# Minibinder design against a Bacteroidota sigma-70 region 2 domain

The surface covered by the binder was a mostly helical face of an RNA polymerase sigma-70 region 2 domain-containing protein from Bacteroidota, where aromatic and leucine side chains lay alongside polar and charged ones. A 76-residue minibinder met this face with its first and third helices. Every structure and every effect on binding described here came from computation, not from experiment.

Target sequence: MSYNSRYHHTAVQLQEEHLIIEAAKADPNNFAPLYDKYYKQIFGYLYQRMEDKDTAFDLTSQVFLKALTNLSKYEFKGVPFASWLYRIAHSELMQLFREQKINVVSMRILAT

Starting binder: MSQIEKIFRKLLKILRREISRGKGTTEILREIMSVLKNNGPSDEEIQLFLILIIFQYRRYLEFIEEEEEEKKKKKK

The predicted pose of the binder on its target:
């Protein structure tokens, strides 16, 4: 019977992250654990899809700014916070390409 | 892009430039506050900017240092 073990690992991990998110809603200084946990994943996702490191750095920072400014609207739905961050990152990447009038680079596709 | 996001993009360019010039965090934060005074974000927005700027300062330093070490290793 592994049902109970599976729920405790998944539920505990998501619940702990949810508590961190709620703390960050109350005080942005508590956002640091979320930033540290996800920064490299988001930066890697963006950097692999562009040629310029400074642009990737800036866009990663924009993703986290948008996450922080909209954190009060974030609803915990039992999925990792990363899922929301990747949606923001994709949106920011598409906006950047529209501003540069450059087609999306299709040779680099990453599953997340 | 929202006005707050445009302001933050400007701040990130300042951060990268001043790190490359060897400025420390205190000098960089002073310059950032000067820009924010001229653009009028709320106190709450300023707090978010400062938190993220400090996070990004460390990450950008790490990135530059790794890049410089790789260039040195490729020389004889």
């Amino acid at each position: 019977m592994s049902y109970n073990s599976r729920y405790h690992h998944t539920a505990v991990q998501l619940q702990e992250e949810h508590l961190i998110i709620e703390a960050a809603k109350a005080d942005p200084n508590n956002f640091a654990p979320l930033y540290d946990k996800y920064y490299k994943q988001i930066f890697g996702y963006l950097y692999q899809r562009m040629e310029d490191k400074d642009t990737a750095f800036d866009l990663t920072s924009q993703v986290f700014l948008k996450a922080l400014t909209n954190l009060s609207k974030y609803e915990f739905k039992g999925v990792p916070f990363a899922s929301w961050l990747y949606r923001i990152a994709h949106s920011e990447l598409m906006q950047l390409f529209r501003e540069q009038k450059i087609n999306v680079v299709s040779m680099r596709i990453l599953a997340t | 892009m929202s006005q707050i996001e445009k302001i933050f993009r400007k701040l990130l360019k300042i951060l990268r430039r001043e790190i490359s010039r060897g400025k420390g965090t205190t000098e960089i934060l002073r310059e950032i506050m000067s820009v924010l005074k001229n653009n009028g974000p709320s106190d709450e927005e300023i707090q978010l900017f400062l938190i993220l700027i400090i996070f990004q300062y460390r990450r950008y330093l790490e990135f530059i240092e790794e890049e410089e070490e790789e260039k040195k290793k490729k020389k004889k």

Each mutant was made from the best design so far, and its substitutions were carried forward only where stated.

## 1. E5→Q/F49→A

In binder helix 1, E5 formed a salt bridge with target K66 and a backbone hydrogen bond with target Q62, while F49 in helix 3 rested on target L65. Against the starting design, the predicted binding of E5→Q/F49→A was judged worse.

Q5 kept the backbone bond and lay against target L65 and K66 without the salt bridge, and A49 made no lasting contact. Losing the phenyl ring was a plausible cost, although that substitution was not tested alone.

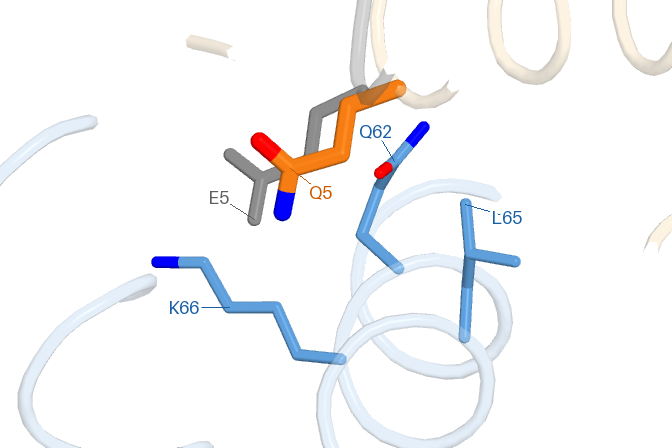
E5→Q is shown with the old side chain in gray, the new one in orange, and target Q62, L65 and K66 in blue. Dashes in these pictures mark polar contacts in a single prediction; the text goes by what most predictions agree on, which may be fewer bonds.

## 2. R59→L

R59 in binder helix 3 lay against target Y35 and Y39 and paired with D36, close to the like charge of target K40. In the model, R59→L seemed to diminish affinity sharply.

The mutant could not be placed reliably on the target. Leucine removed the possible repulsion, but presumably gave up more in arginine's reach and salt bridge.

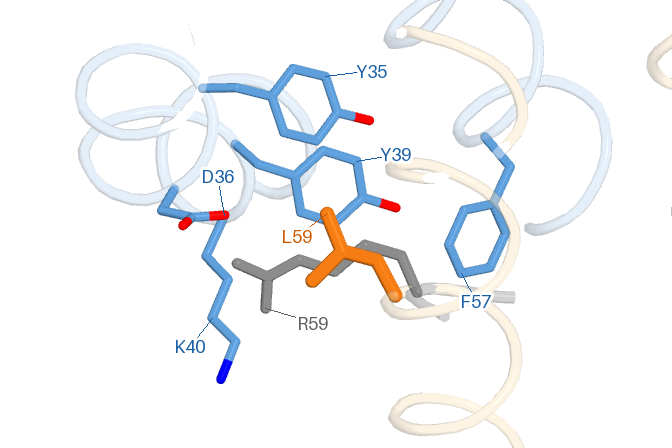
R59→L is shown with target Y35, D36, Y39 and K40.

## 3. E5→S

Serine replaced binder E5, the partner of target Q62 and K66. The computed outcome of E5→S was essentially flat for binding, and E5 was retained.

S5 kept the backbone bond to target Q62 and added further hydrogen bonding to that residue. The salt bridge was apparently either dispensable or offset by the new contact.

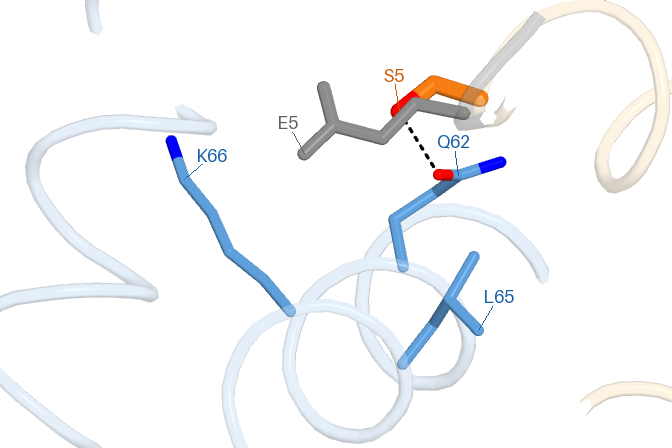
E5→S is shown with target Q62, L65 and K66.

## 4. L12→V/I51→K

Binder L12 in helix 1 touched target D58 and S61, and I51 in helix 3 covered the target loop residues P28 and N29. L12→V/I51→K left the design a much weaker binder by prediction.

No trustworthy bound structure emerged. Valine is shorter and less suited to a helix than leucine, and lysine put a charge at a packing position, so either or both could have been responsible.

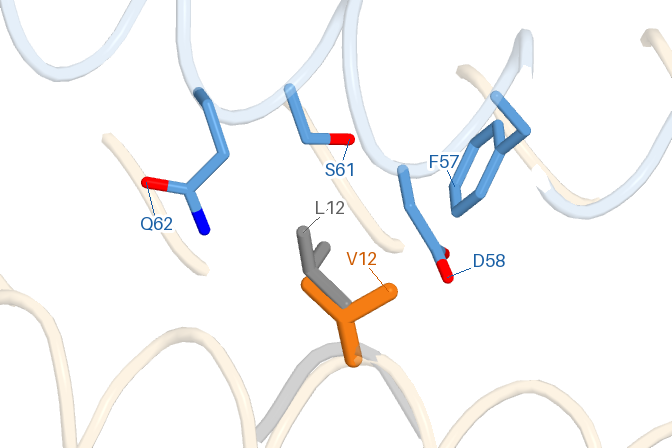
L12→V is shown with target F57, D58, S61 and Q62.

## 5. R58→A

Binder R58 in helix 3 formed a salt bridge with target D36, as did its neighbour R59. For R58→A, predicted affinity declined steeply.

The model settled on no dependable arrangement of the complex. This suggested that the acidic residue needed both arginines, since alanine could supply neither the charge nor the length.

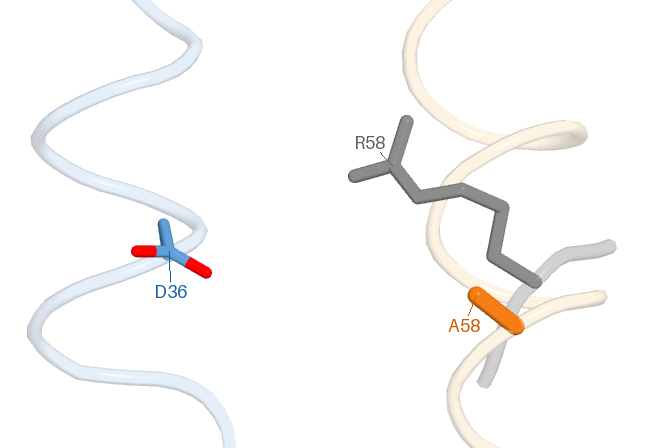
R58→A is shown with target D36.

## 6. F8→N/F63→Y

Binder F8 in helix 1 sat on target S61 and L65, and F63 in helix 3 sat on target F43 and K53. The modelled binding of F8→N/F63→Y was judged better than that of the best design so far, and both substitutions were carried forward.

N8 hydrogen-bonded to target S61 and Q62 while still touching L65. Y63 stayed against target K53 and hydrogen-bonded to D54. Elsewhere, binder Q56 and Y60 lost their hydrogen bonds to target S61 and D54, respectively, and binder E67 stopped packing against target K53. Both new side chains offered polar groups to polar partners, which probably helped, but their shares could not be separated.

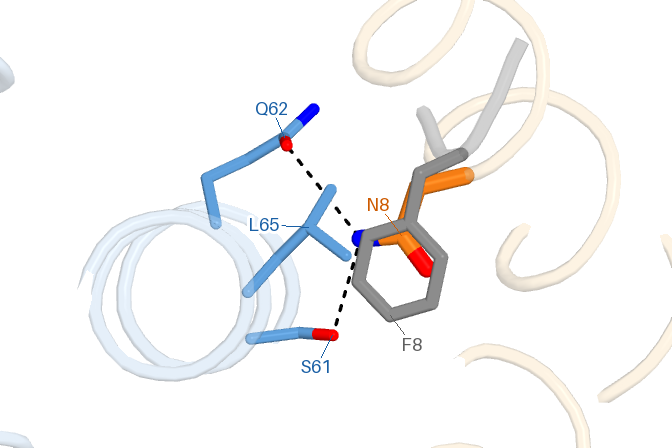
F8→N is shown with target S61, Q62 and L65.

## 7. N8→S/L48→Y

Binder N8 engaged target S61, Q62 and L65, while L48 in helix 3 nestled among target P28, L68 and T69. N8→S/L48→Y seemed to diminish computed affinity.

S8 kept only the hydrogen bond to target Q62, and Y48 lost touch with target L68. New contacts from binder R9 to target E99, and from binder L52 and Q56 to target S61, did not compensate. Serine may have been too short, tyrosine too bulky, or both.

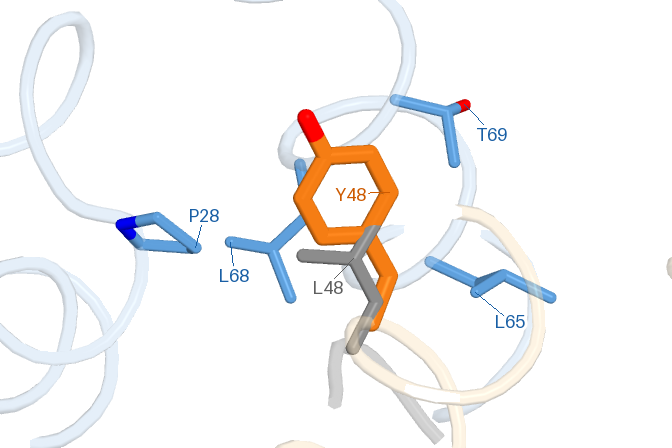
L48→Y is shown with target P28, L65, L68 and T69.

## 8. R59→H

Histidine replaced binder R59, which lay on target Y35 and Y39 and bridged to D36. Against the best design so far, the computed outcome of R59→H was strongly negative for binding.

H59 still touched both tyrosines but formed no salt bridge. Histidine is shorter and mostly neutral, so packing without the charge was apparently insufficient.

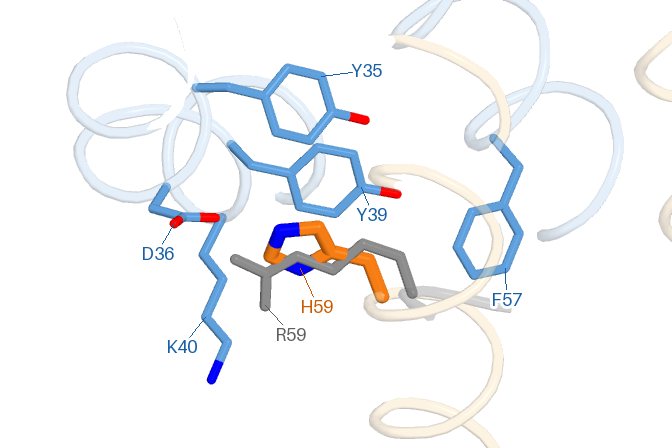
R59→H is shown with target Y35, D36, Y39 and K40.

## 9. L12→F/F55→W

Binder L12 touched target D58 and S61, and F55 in helix 3 covered target F31, A32 and Y35. L12→F/F55→W was predicted to leave the design a weaker binder.

F12 retained only target S61, whereas W55 kept the same partners. Binder N8 gained packing against target Q62, and binder R9 paired with target E99. The larger side chains may have fitted less well, though neither could be blamed individually.

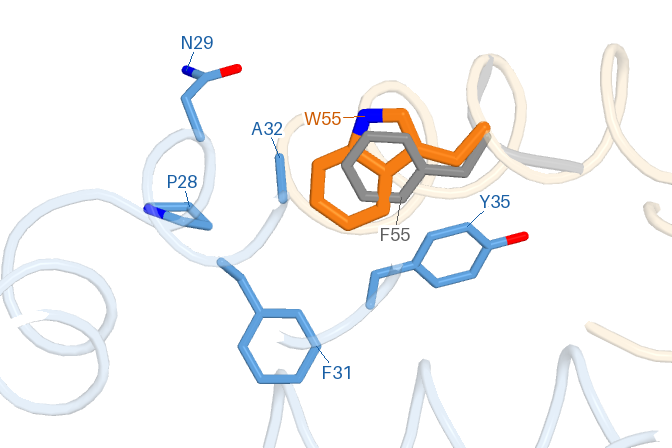
F55→W is shown with target P28, N29, F31, A32 and Y35.

## 10. Q56→G

Q56 in binder helix 3 hydrogen-bonded to target Y35 and leaned on target F57 and S61. For Q56→G, modelled affinity fell a long way.

The binder's position on the target became uncertain. Glycine removed a central side chain and tends to destabilize helices, and both effects may have contributed.

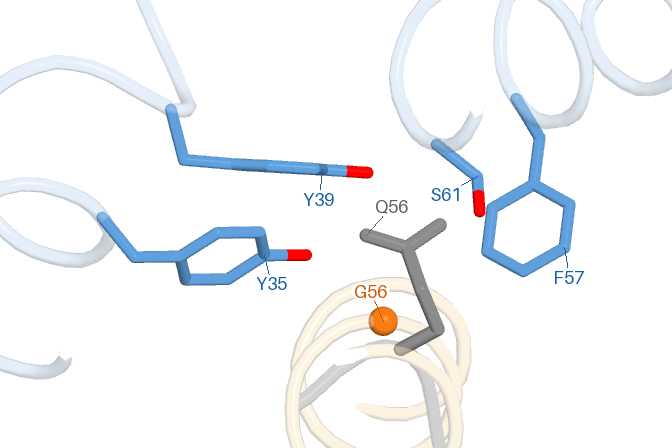
Q56→G is shown with target Y35, Y39, F57 and S61.

## 11. R59→Q

Glutamine took the place of binder R59 beside target Y35, D36 and Y39. Compared with the best design so far, the predicted binding of R59→Q was judged worse.

Q59 touched only target Y39, consistent with a need for arginine's length and charge. A new salt bridge between binder E62 and target K40 may have softened the loss.

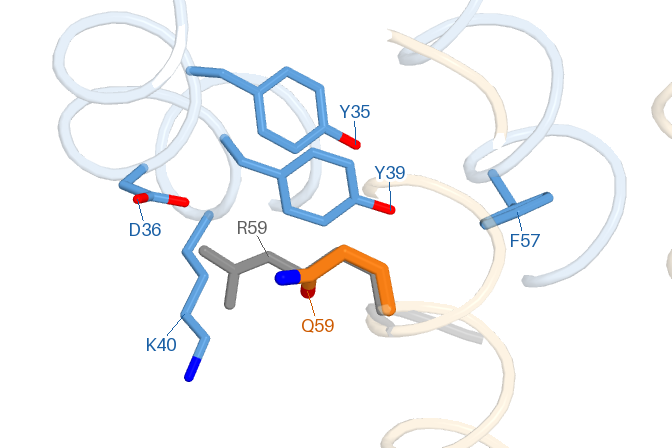
R59→Q is shown with target Y35, D36, Y39 and K40.

## 12. F55→L

The ring of binder F55 lay across target F31, A32 and Y35. F55→L seemed to enhance predicted affinity and was carried forward.

L55 kept target A32 and Y35 but no longer reached F31, and binder R9 gained a salt bridge with target E99. A smaller hydrophobic side chain may have seated more comfortably here. The contacts alone did not explain the gain, since the same bridge had appeared in mutants that fared worse.

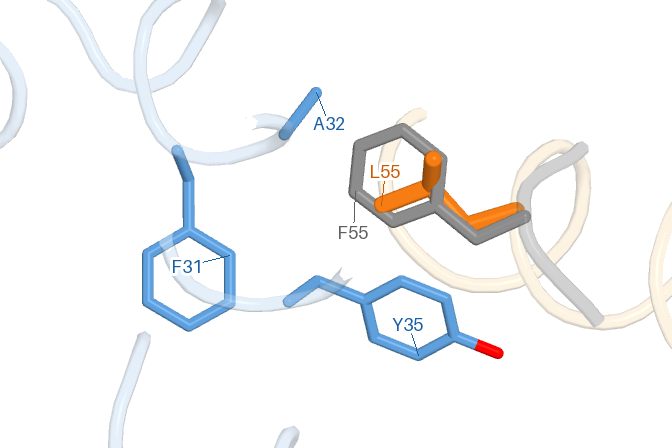
F55→L is shown with target F31, A32 and Y35.

## 13. R59→H

With L55 now one helical turn away, binder R59 still contacted target Y35, D36 and Y39. The computed outcome of R59→H in this setting was negative for binding.

H59 lay against both tyrosines and hydrogen-bonded to target Y35, while binder Q56 switched its hydrogen bond from target Y35 to S61. The missing salt bridge to target D36 was again the likely cost.

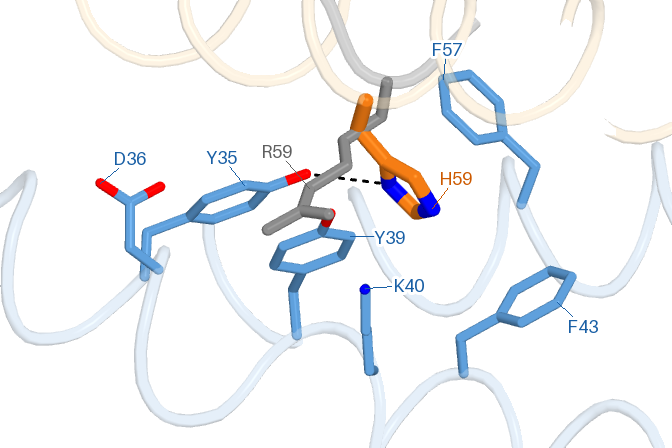
R59→H is shown with target Y35, D36, Y39, K40, F43 and F57.

## 14. L15→G

L15 in binder helix 1 only grazed target F57. L15→G left the design a far weaker binder in the model.

G15 had no persistent contact. Binder R16 stopped packing against target D54, and binder Q56 traded its hydrogen bond to target Y35 for one to S61. Such light contact at position 15 hardly explained so large an effect, so leucine may have mainly supported the binder's own helix and fold.

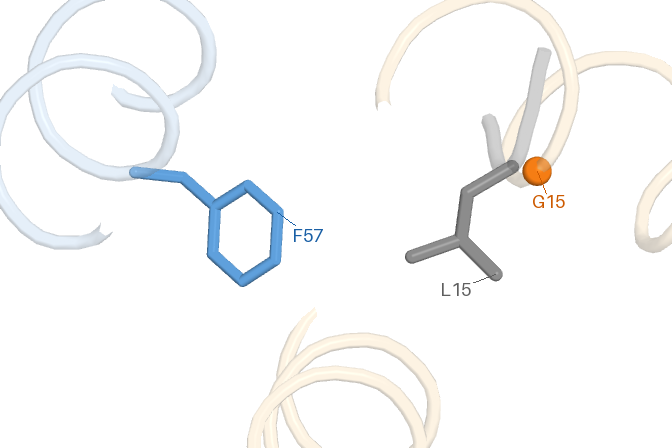
L15→G is shown with target F57.

## 15. N8→V

In the best design so far, binder N8 hydrogen-bonded to target S61 and touched L65. For N8→V, expected affinity declined sharply.

V8 still touched target L65, but its side chain could not form a hydrogen bond. Binder E5 lost its contacts with target Q62 and K66 and lay against L65 instead, and binder F49 picked up target T69. Asparagine's amide probably helped to hold this end of helix 1 in position.

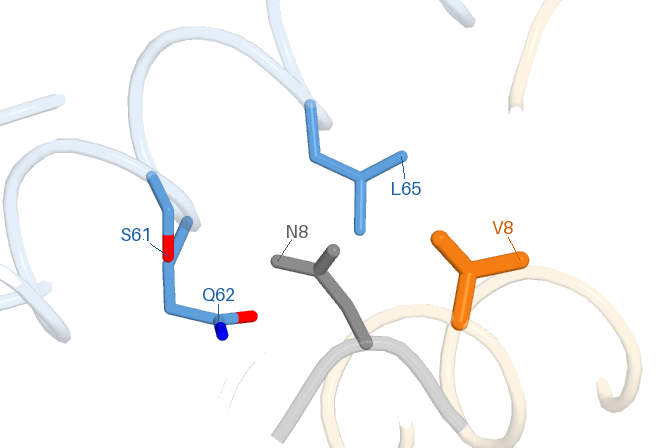
N8→V is shown with target S61, Q62 and L65.

## 16. R16→Q/Y60→F

Binder R16 in helix 1 touched target D54 and formed a salt bridge with target D58, while Y60 in helix 3 rested on target F57. The computed binding of R16→Q/Y60→F was judged worse.

Q16 only brushed target D54, and F60 preserved the aromatic contact. Binder R9 moved its salt bridge from target E99 to D58, and binder Q56 gained a hydrogen bond to target S61. Removing a positive charge beside the aspartates was the more obvious cost, but it was not tested separately.

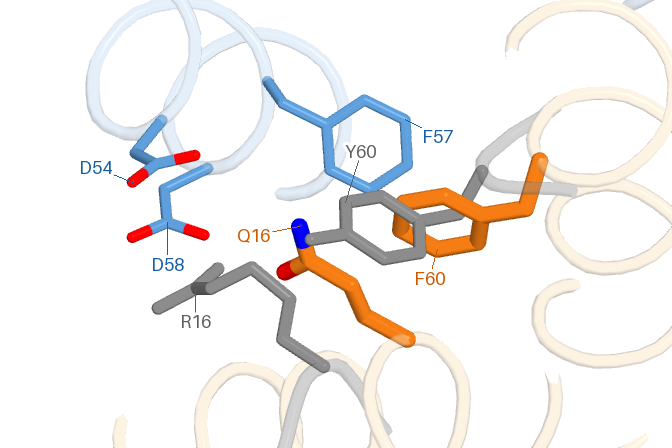
R16→Q/Y60→F is shown with target D54, F57 and D58.

## 17. L52→I

L52 in binder helix 3 sat against target Y35, F64 and L65. L52→I seemed to enhance modelled affinity and was kept.

I52 retained target F64 and L65, left Y35, and reached F31 and L68. Binder I51 also gained target L68, and binder L55 formed a backbone hydrogen bond with target Y35. Isoleucine is the same size as leucine but branches nearer the backbone, so the gain probably came from a closer match in shape.

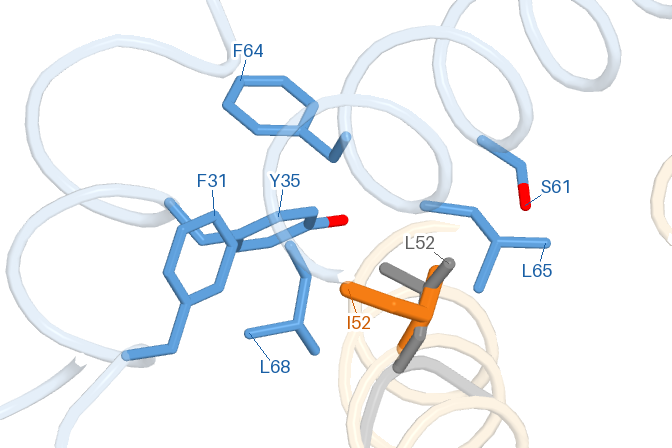
L52→I is shown with target F31, Y35, F64, L65 and L68.

## The final design

The best design overall carried F8→N/L52→I/F55→L/F63→Y. Its predicted binding was far better than that of the starting design, and its interface was modelled with confidence.

Final binder: MSQIEKINRKLLKILRREISRGKGTTEILREIMSVLKNNGPSDEEIQLFLIIIILQYRRYLEYIEEEEEEKKKKKK

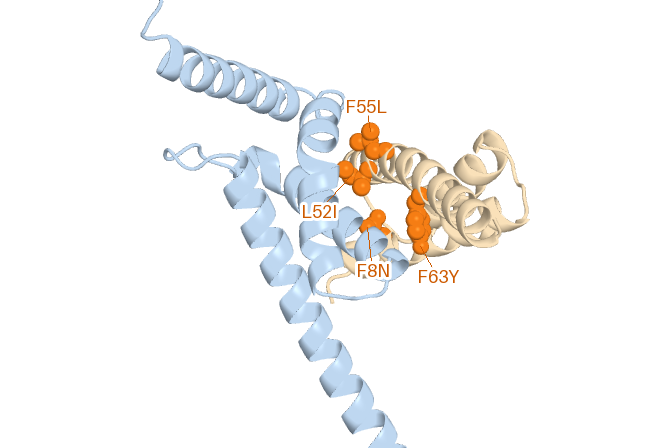
The whole final complex is shown with the target in pale blue, the binder in pale orange, and the side chains that differ from the start as orange spheres.

## What this target wanted from a binder

The predictions favored medium-sized aliphatic side chains along helix 3. Binder I52 fitted the hydrophobic patch of target F31, F64, L65 and L68, binder L55 covered target A32 and Y35, and binder L48 and I51 lay by target P28 and L68. On helix 1, L12 covered target D58 and S61. Larger aromatics at binder positions 12, 48 and 55, valine at 12 and lysine at 51 were all disfavored, though only in paired substitutions.

Around this packing, the predictions favored matched charges and hydrogen bonds. Arginines at binder positions 58 and 59 served target D36, and no replacement tried at either did as well. Amides suited binder position 8, facing target S61 and Q62, and position 56, facing target Y35. Binder R16 near target D58 and Y63 near target D54 had support only from paired substitutions, while position 5 tolerated serine.

The clearest things to avoid, according to the predictions, were removing either arginine facing target D36, putting valine in place of the amide at binder position 8, and introducing glycine at binder position 15 or 56.